User: A tyrosine on a strand of TrbB, the thiol-disulfide isomerase of type-F conjugative pilin assembly, lies in the site this nanobody covers. How does the binder meet it?

Target: MPFLRTLVLAFLIHATTAHAAMQNQYALVFFFESTCPYCHKTAPKITRLGERFQLPVYAFSVDGPGIPGFEVPIPVTPEIGKTFFPGQRKTVMPATFLMNVNSRKFSRLSIGDVPESTLAHSIQNALNDPRVQEALQ

Starting nanobody: QWQLVESGGGLVQAGGSLRLSCTASGFTLSNYIVGWYRQTAGNEREWVAFILVFGYTIYADSVKGRFTISRDNAKNTVYLQMNSLKPEDTAVYYCAAGNTRSNGLLRYWGQGTPVTVSS

Expert: That is target Y58, numbering each chain sequentially, and all three binder CDR loops touch it. Every structure and binding outcome here is computed, and none has been checked by experiment.

User: Binder F54, in CDR2, rests against target Y58, M99, V101 and R104. Would F54M be a step backward?

Expert: Yes, predicted binding worsens. The variant has no reliable pose, perhaps because flexible methionine cannot replace a flat ring in this largely nonpolar patch.

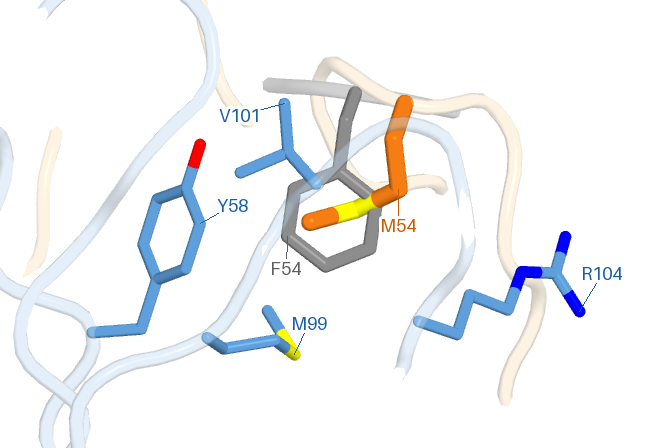
F54M beside target Y58, M99, V101 and R104, with the old side chain gray, the new orange and target residues blue. These views use one predicted model apiece and draw its polar contacts as dashes; the description keeps to bonds found in a majority of the models.

User: In CDR3, binder R101 touches target Q54 and hydrogen-bonds to its backbone. What would you anticipate from R101S together with F54M?

Expert: A predicted decline, with uncertain placement. F54M already hurts alone, so the serine's share is unclear.

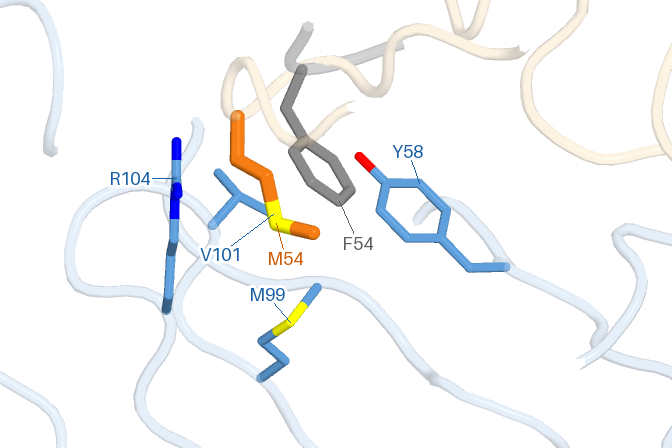
F54M in the double mutant, near target Y58, M99, V101 and R104.

User: If F54I were made at that same four-residue patch, would binding suffer?

Expert: Yes, it is expected to suffer, and no dependable pose emerges. Isoleucine and methionine are both greasy, so hydrophobicity alone seems insufficient.

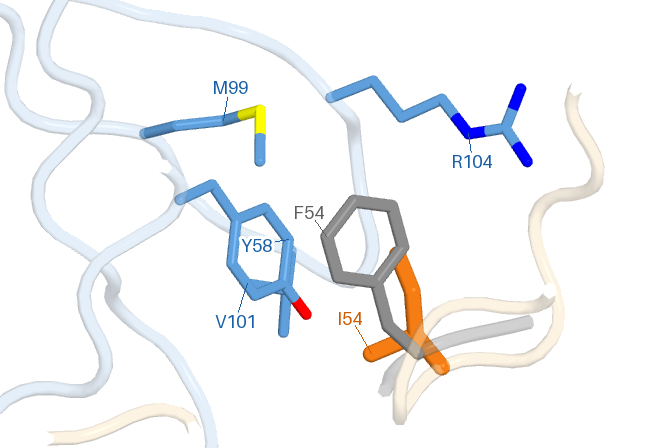
F54I facing target Y58, M99, V101 and R104.

User: Binder Y56, in CDR2, leans on target I80 and R104. Should Y56K be considered a downgrade?

Expert: Yes, a predicted downgrade. Its contacts are unresolved, but lysine removes a ring and may be repelled by target R104.

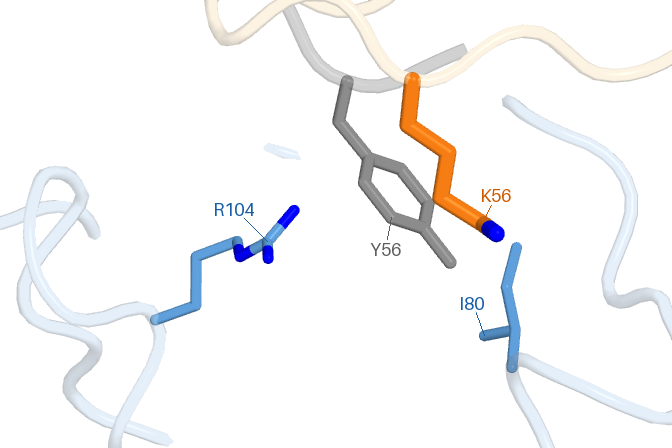
Y56K near target I80 and R104.

User: Binder G98 and N99, in CDR3, make no lasting target contact. Is G98Y with N99M likely to be stickier?

Expert: No, it is predicted to be less sticky, and cannot be placed reliably. Added bulk or lost glycine flexibility might distort the loop, though neither mutation is isolated.

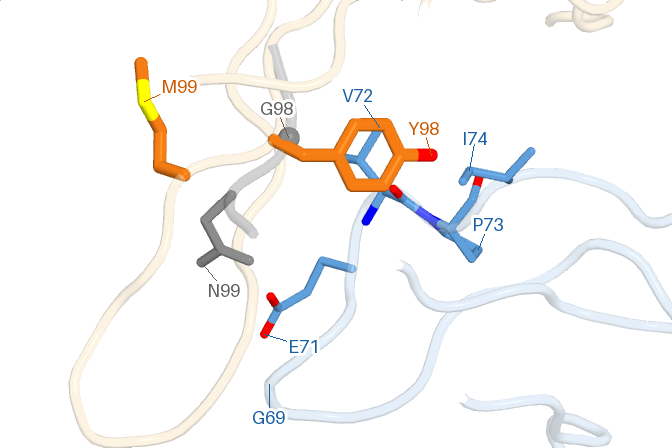
G98Y and N99M laid onto the earlier pose, beside target G69, E71, V72, P73 and I74.

User: Binder T100, in CDR3, touches target P56 and Y58 and forms a backbone hydrogen bond with target V57. Would T100W set the binder back?

Expert: Yes, modelled binding worsens, and the pose is uncertain. Tryptophan may be too large where the backbones come so close.

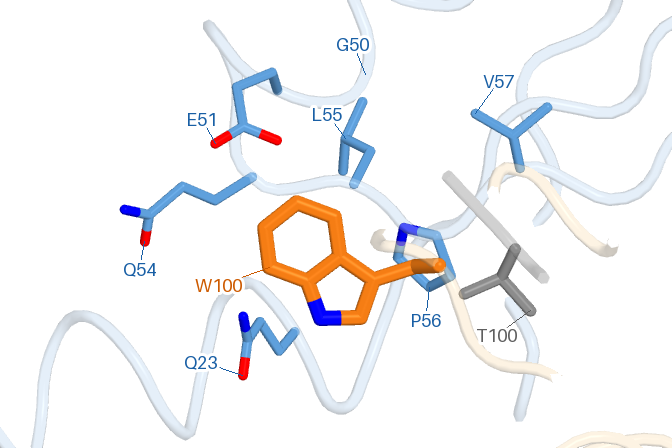
T100W among target E51, Q54, L55, P56 and V57.

User: Binder I58, in CDR2, contacts target I74 and I80. What would you expect from pairing I58Q with T100W?

Expert: A computed decline, again without a trustworthy pose. Glutamine does not rescue the tryptophan, and its own effect remains unknown.

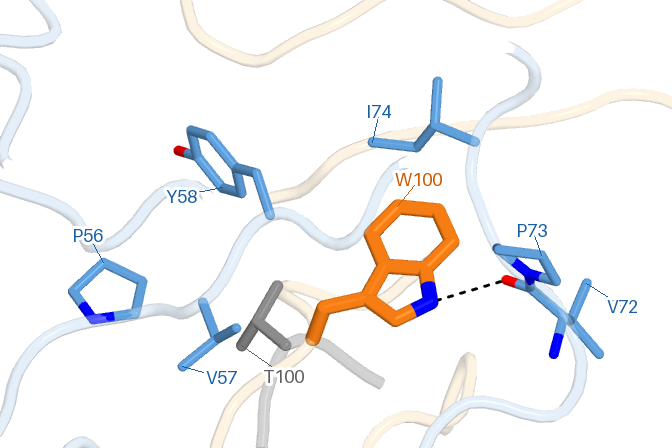
T100W in the double mutant, with target P56, V57, Y58 and I74.

User: Binder R107, in CDR3, lies against target E71 and V72. Would binding suffer with R107G?

Expert: No, predicted binding actually improves, making this the best design so far. Glycine only grazes those residues, while binder A96 now meets target V72. Removing the long side chain may let the target loop settle closer, outweighing any attraction between arginine and glutamate.

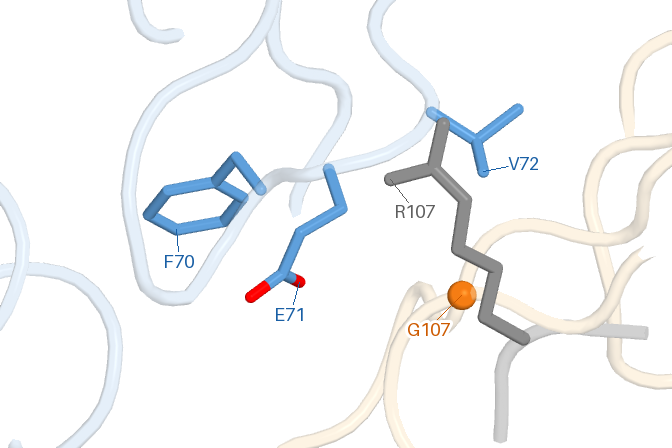
R107G beside target F70, E71 and V72.

User: In that design, binder I33 in CDR1 touches target Y58 and I74, and binder S102 in CDR3 touches target T47. Are I33V and S102P together likely to make it stickier?

Expert: Yes, far stickier by prediction, and both carry forward. Valine keeps the same partners, while proline contacts target T47 and E51 on a helix. Proline may steady CDR3 and valine may ease crowding, but this step cannot divide the credit.

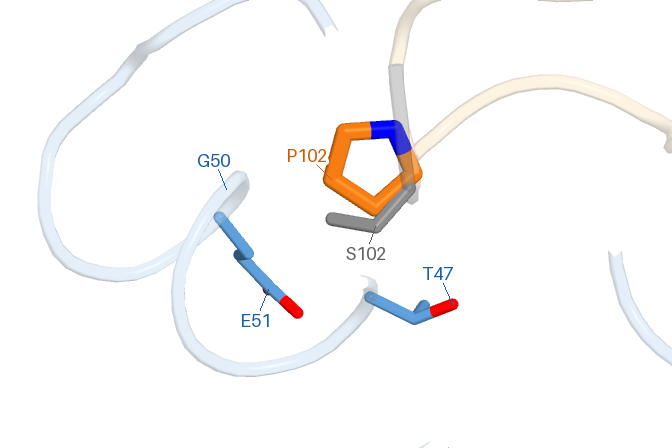
S102P near target T47, G50 and E51.

User: Binder Y56 now rests on target R104 alone. Is Y56P a downgrade from the best design so far?

Expert: Yes, a large predicted downgrade. Proline still touches target R104, so the contacts do not explain it. As with lysine, losing the aromatic face may matter, and proline could also strain CDR2.

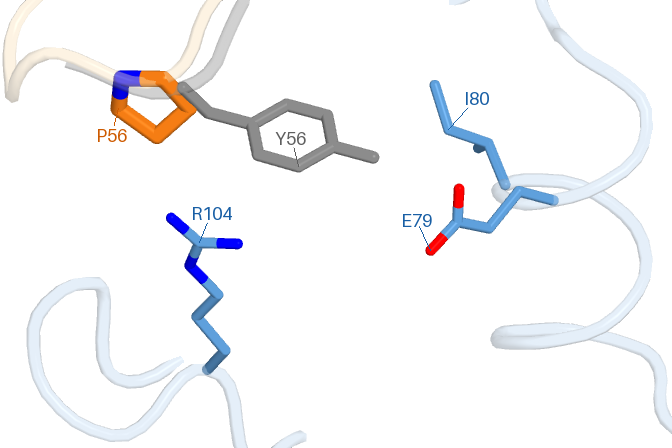
Y56P with target E79, I80 and R104.

User: Binder R101 now only brushes target Q54. Would R101I be a step backward?

Expert: Yes, computed binding worsens. Isoleucine finds no stable partner. Little contact is lost, so the cause is unclear, though this edge position may prefer a polar side chain.

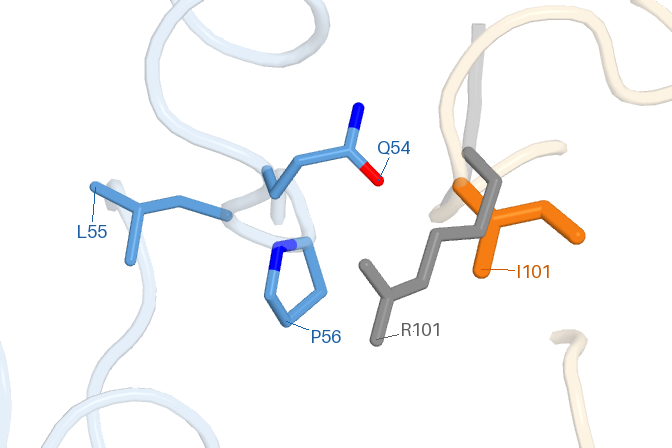
R101I beside target Q54, L55 and P56.

User: Binder V33 sits against target Y58 and I74. What outcome would you anticipate for V33N?

Expert: A predicted improvement, giving the best design so far. Asparagine touches the same two residues, so contacts offer no explanation. A compact polar group may simply fit well beside the tyrosine.

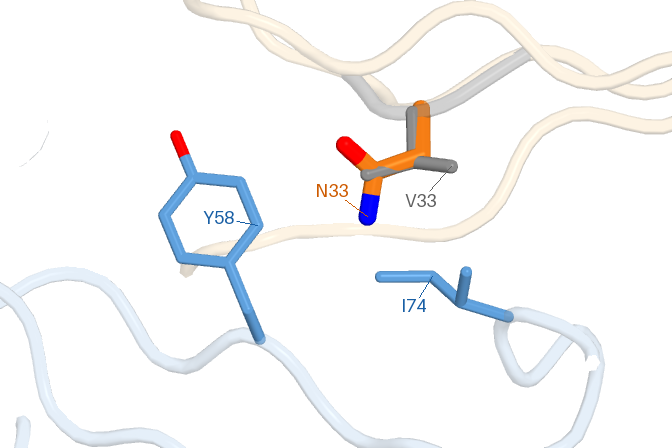
V33N next to target Y58 and I74.

User: Binder A96, at the base of CDR3, meets target V72. If A96L were made, would binding suffer?

Expert: Yes, modelled binding suffers. Leucine keeps that contact, but binder N33 loses target I74, and binder F50 loses target V72 and P73. The extra bulk probably pushes the target loop away.

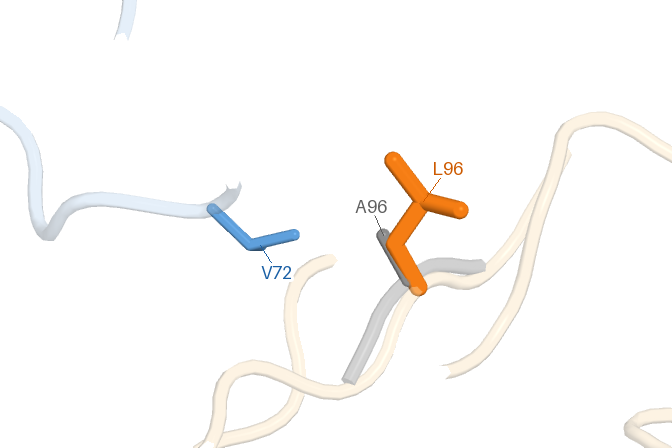
A96L against target V72.

User: Binder V53, in CDR2, touches target Y58. Should V53Y count as a downgrade?

Expert: Yes, a steep one in the predictions. Tyrosine keeps the contact and adds a hydrogen bond to target Y58, while binder I58 and L105 reach target T77 and T47, respectively. However, binder N33 loses target I74, suggesting that the larger ring shifts the interface into a poorer fit.

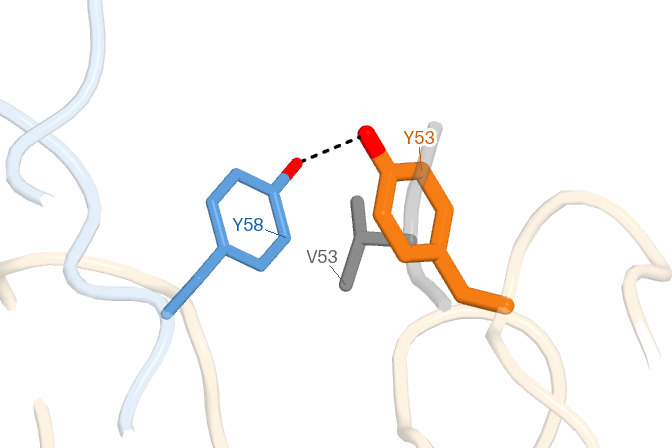
V53Y beside target Y58.

User: Binder F50, in CDR2, spans target V72, P73, I74 and P75. Is F50L likely to make the binder stickier?

Expert: No, it is expected to be far less sticky, with no convincing pose. Leucine probably cannot cover this nonpolar stretch as a broad ring does.

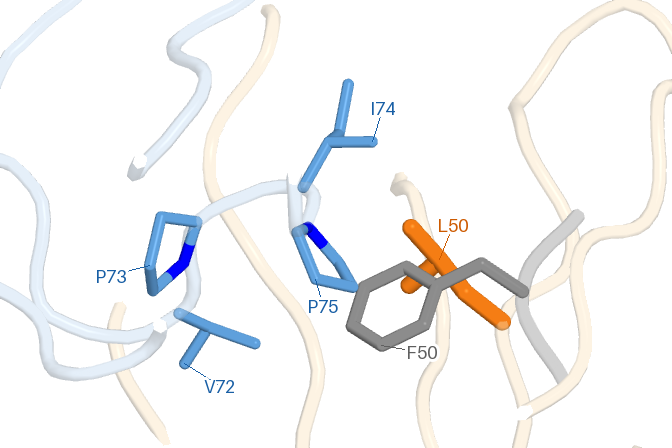
F50L along target V72, P73, I74 and P75.

User: Binder P102 now skims target T47, E51 and V57, and binder G107 skims target E71 and V72. Would P102Q with G107R be a move backward?

Expert: Yes, predicted binding worsens sharply. Neither new residue holds a contact, binder N33 loses target I74, and binder A96 loses target V72. That fits the earlier preference for glycine, though losing proline may contribute too.

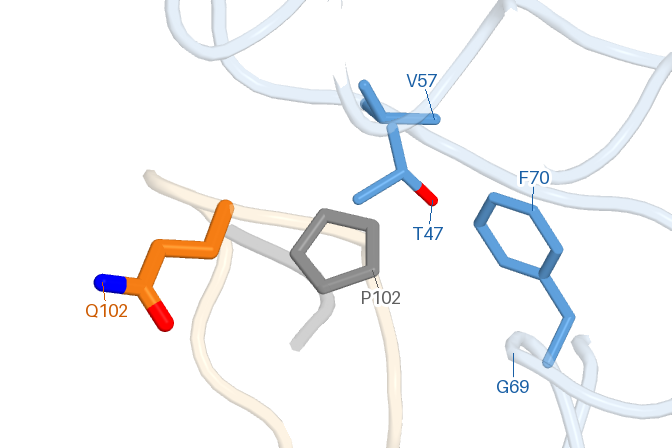
P102Q with target T47, V57, G69 and F70.

User: Binder V53 and F54 share target Y58, and the phenylalanine also reaches target M99, V101 and R104. What would you expect from V53P with F54D?

Expert: A large computed decline. Aspartate forms a salt bridge with target R104, but proline has no steady partner. Binder Y37 and P102 gain contacts, while binder N33, W47 and Y56 lose some. A charge pair probably cannot repay the lost aromatic packing, although proline may also reshape the loop.

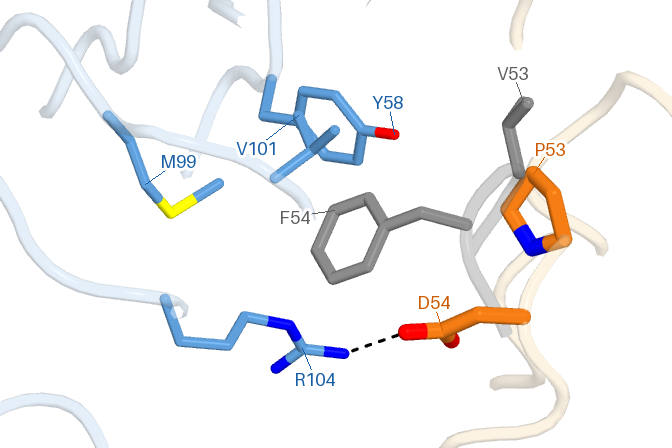
F54D and V53P near target Y58, M99, V101 and R104.

User: Binder I58 now rests on target I80. Would binding suffer with I58V?

Expert: Yes, predicted binding suffers greatly. Valine touches target T77 instead, and binder Y56 picks up target I80. Isoleucine's extra carbon may provide the nonpolar reach needed to meet that helix.

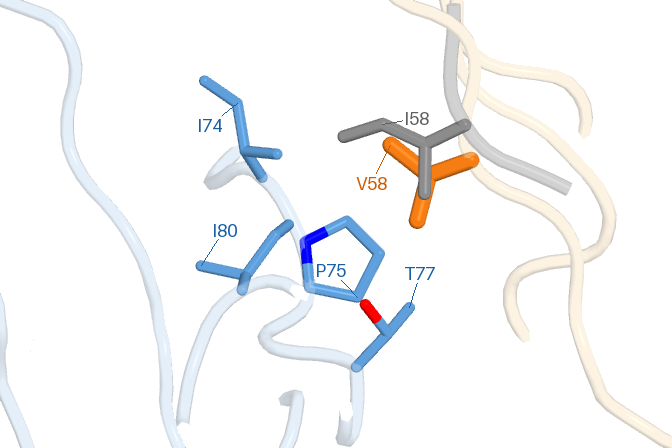
I58V among target I74, P75, T77 and I80.

User: Which design ranks best overall?

Expert: The one carrying I33N, S102P and R107G, predicted to bind far better than the start, with a confidently modelled interface: QWQLVESGGGLVQAGGSLRLSCTASGFTLSNYNVGWYRQTAGNEREWVAFILVFGYTIYADSVKGRFTISRDNAKNTVYLQMNSLKPEDTAVYYCAAGNTRPNGLLGYWGQGTPVTVSS

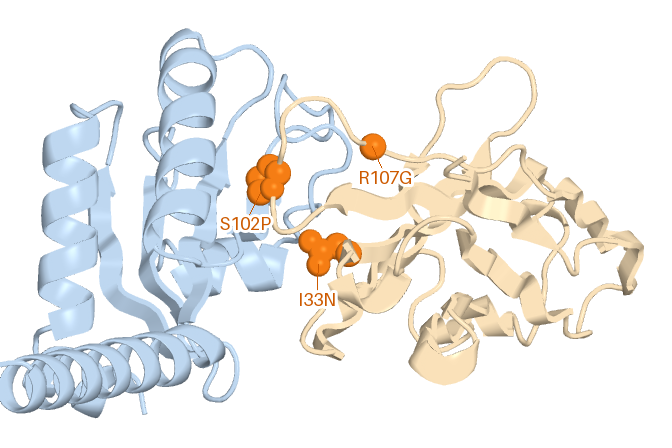
The final complex, with the target pale blue, the binder pale orange and side chains that differ from the start as orange spheres.

User: What does this target want from a binder?

Expert: The predictions favor close, mostly nonpolar packing around target Y58 and the target loop from V72 to T77. In the binder, that means aromatic rings at F50, F54 and Y56, and isoleucine's reach at position 58. Binder W47 and L52 add packing, though neither is varied here, and binder T100 pairs its backbone with target V57.

Around these, the predictions prefer compact binder residues: N33, V53, A96 and G107, with P102 supported only by paired mutations. They also favor keeping binder R101 over isoleucine. They argue against adding bulk at binder positions 53, 96, 100 or 107, and against trading the rings for aliphatic or charged side chains, even where a salt bridge forms.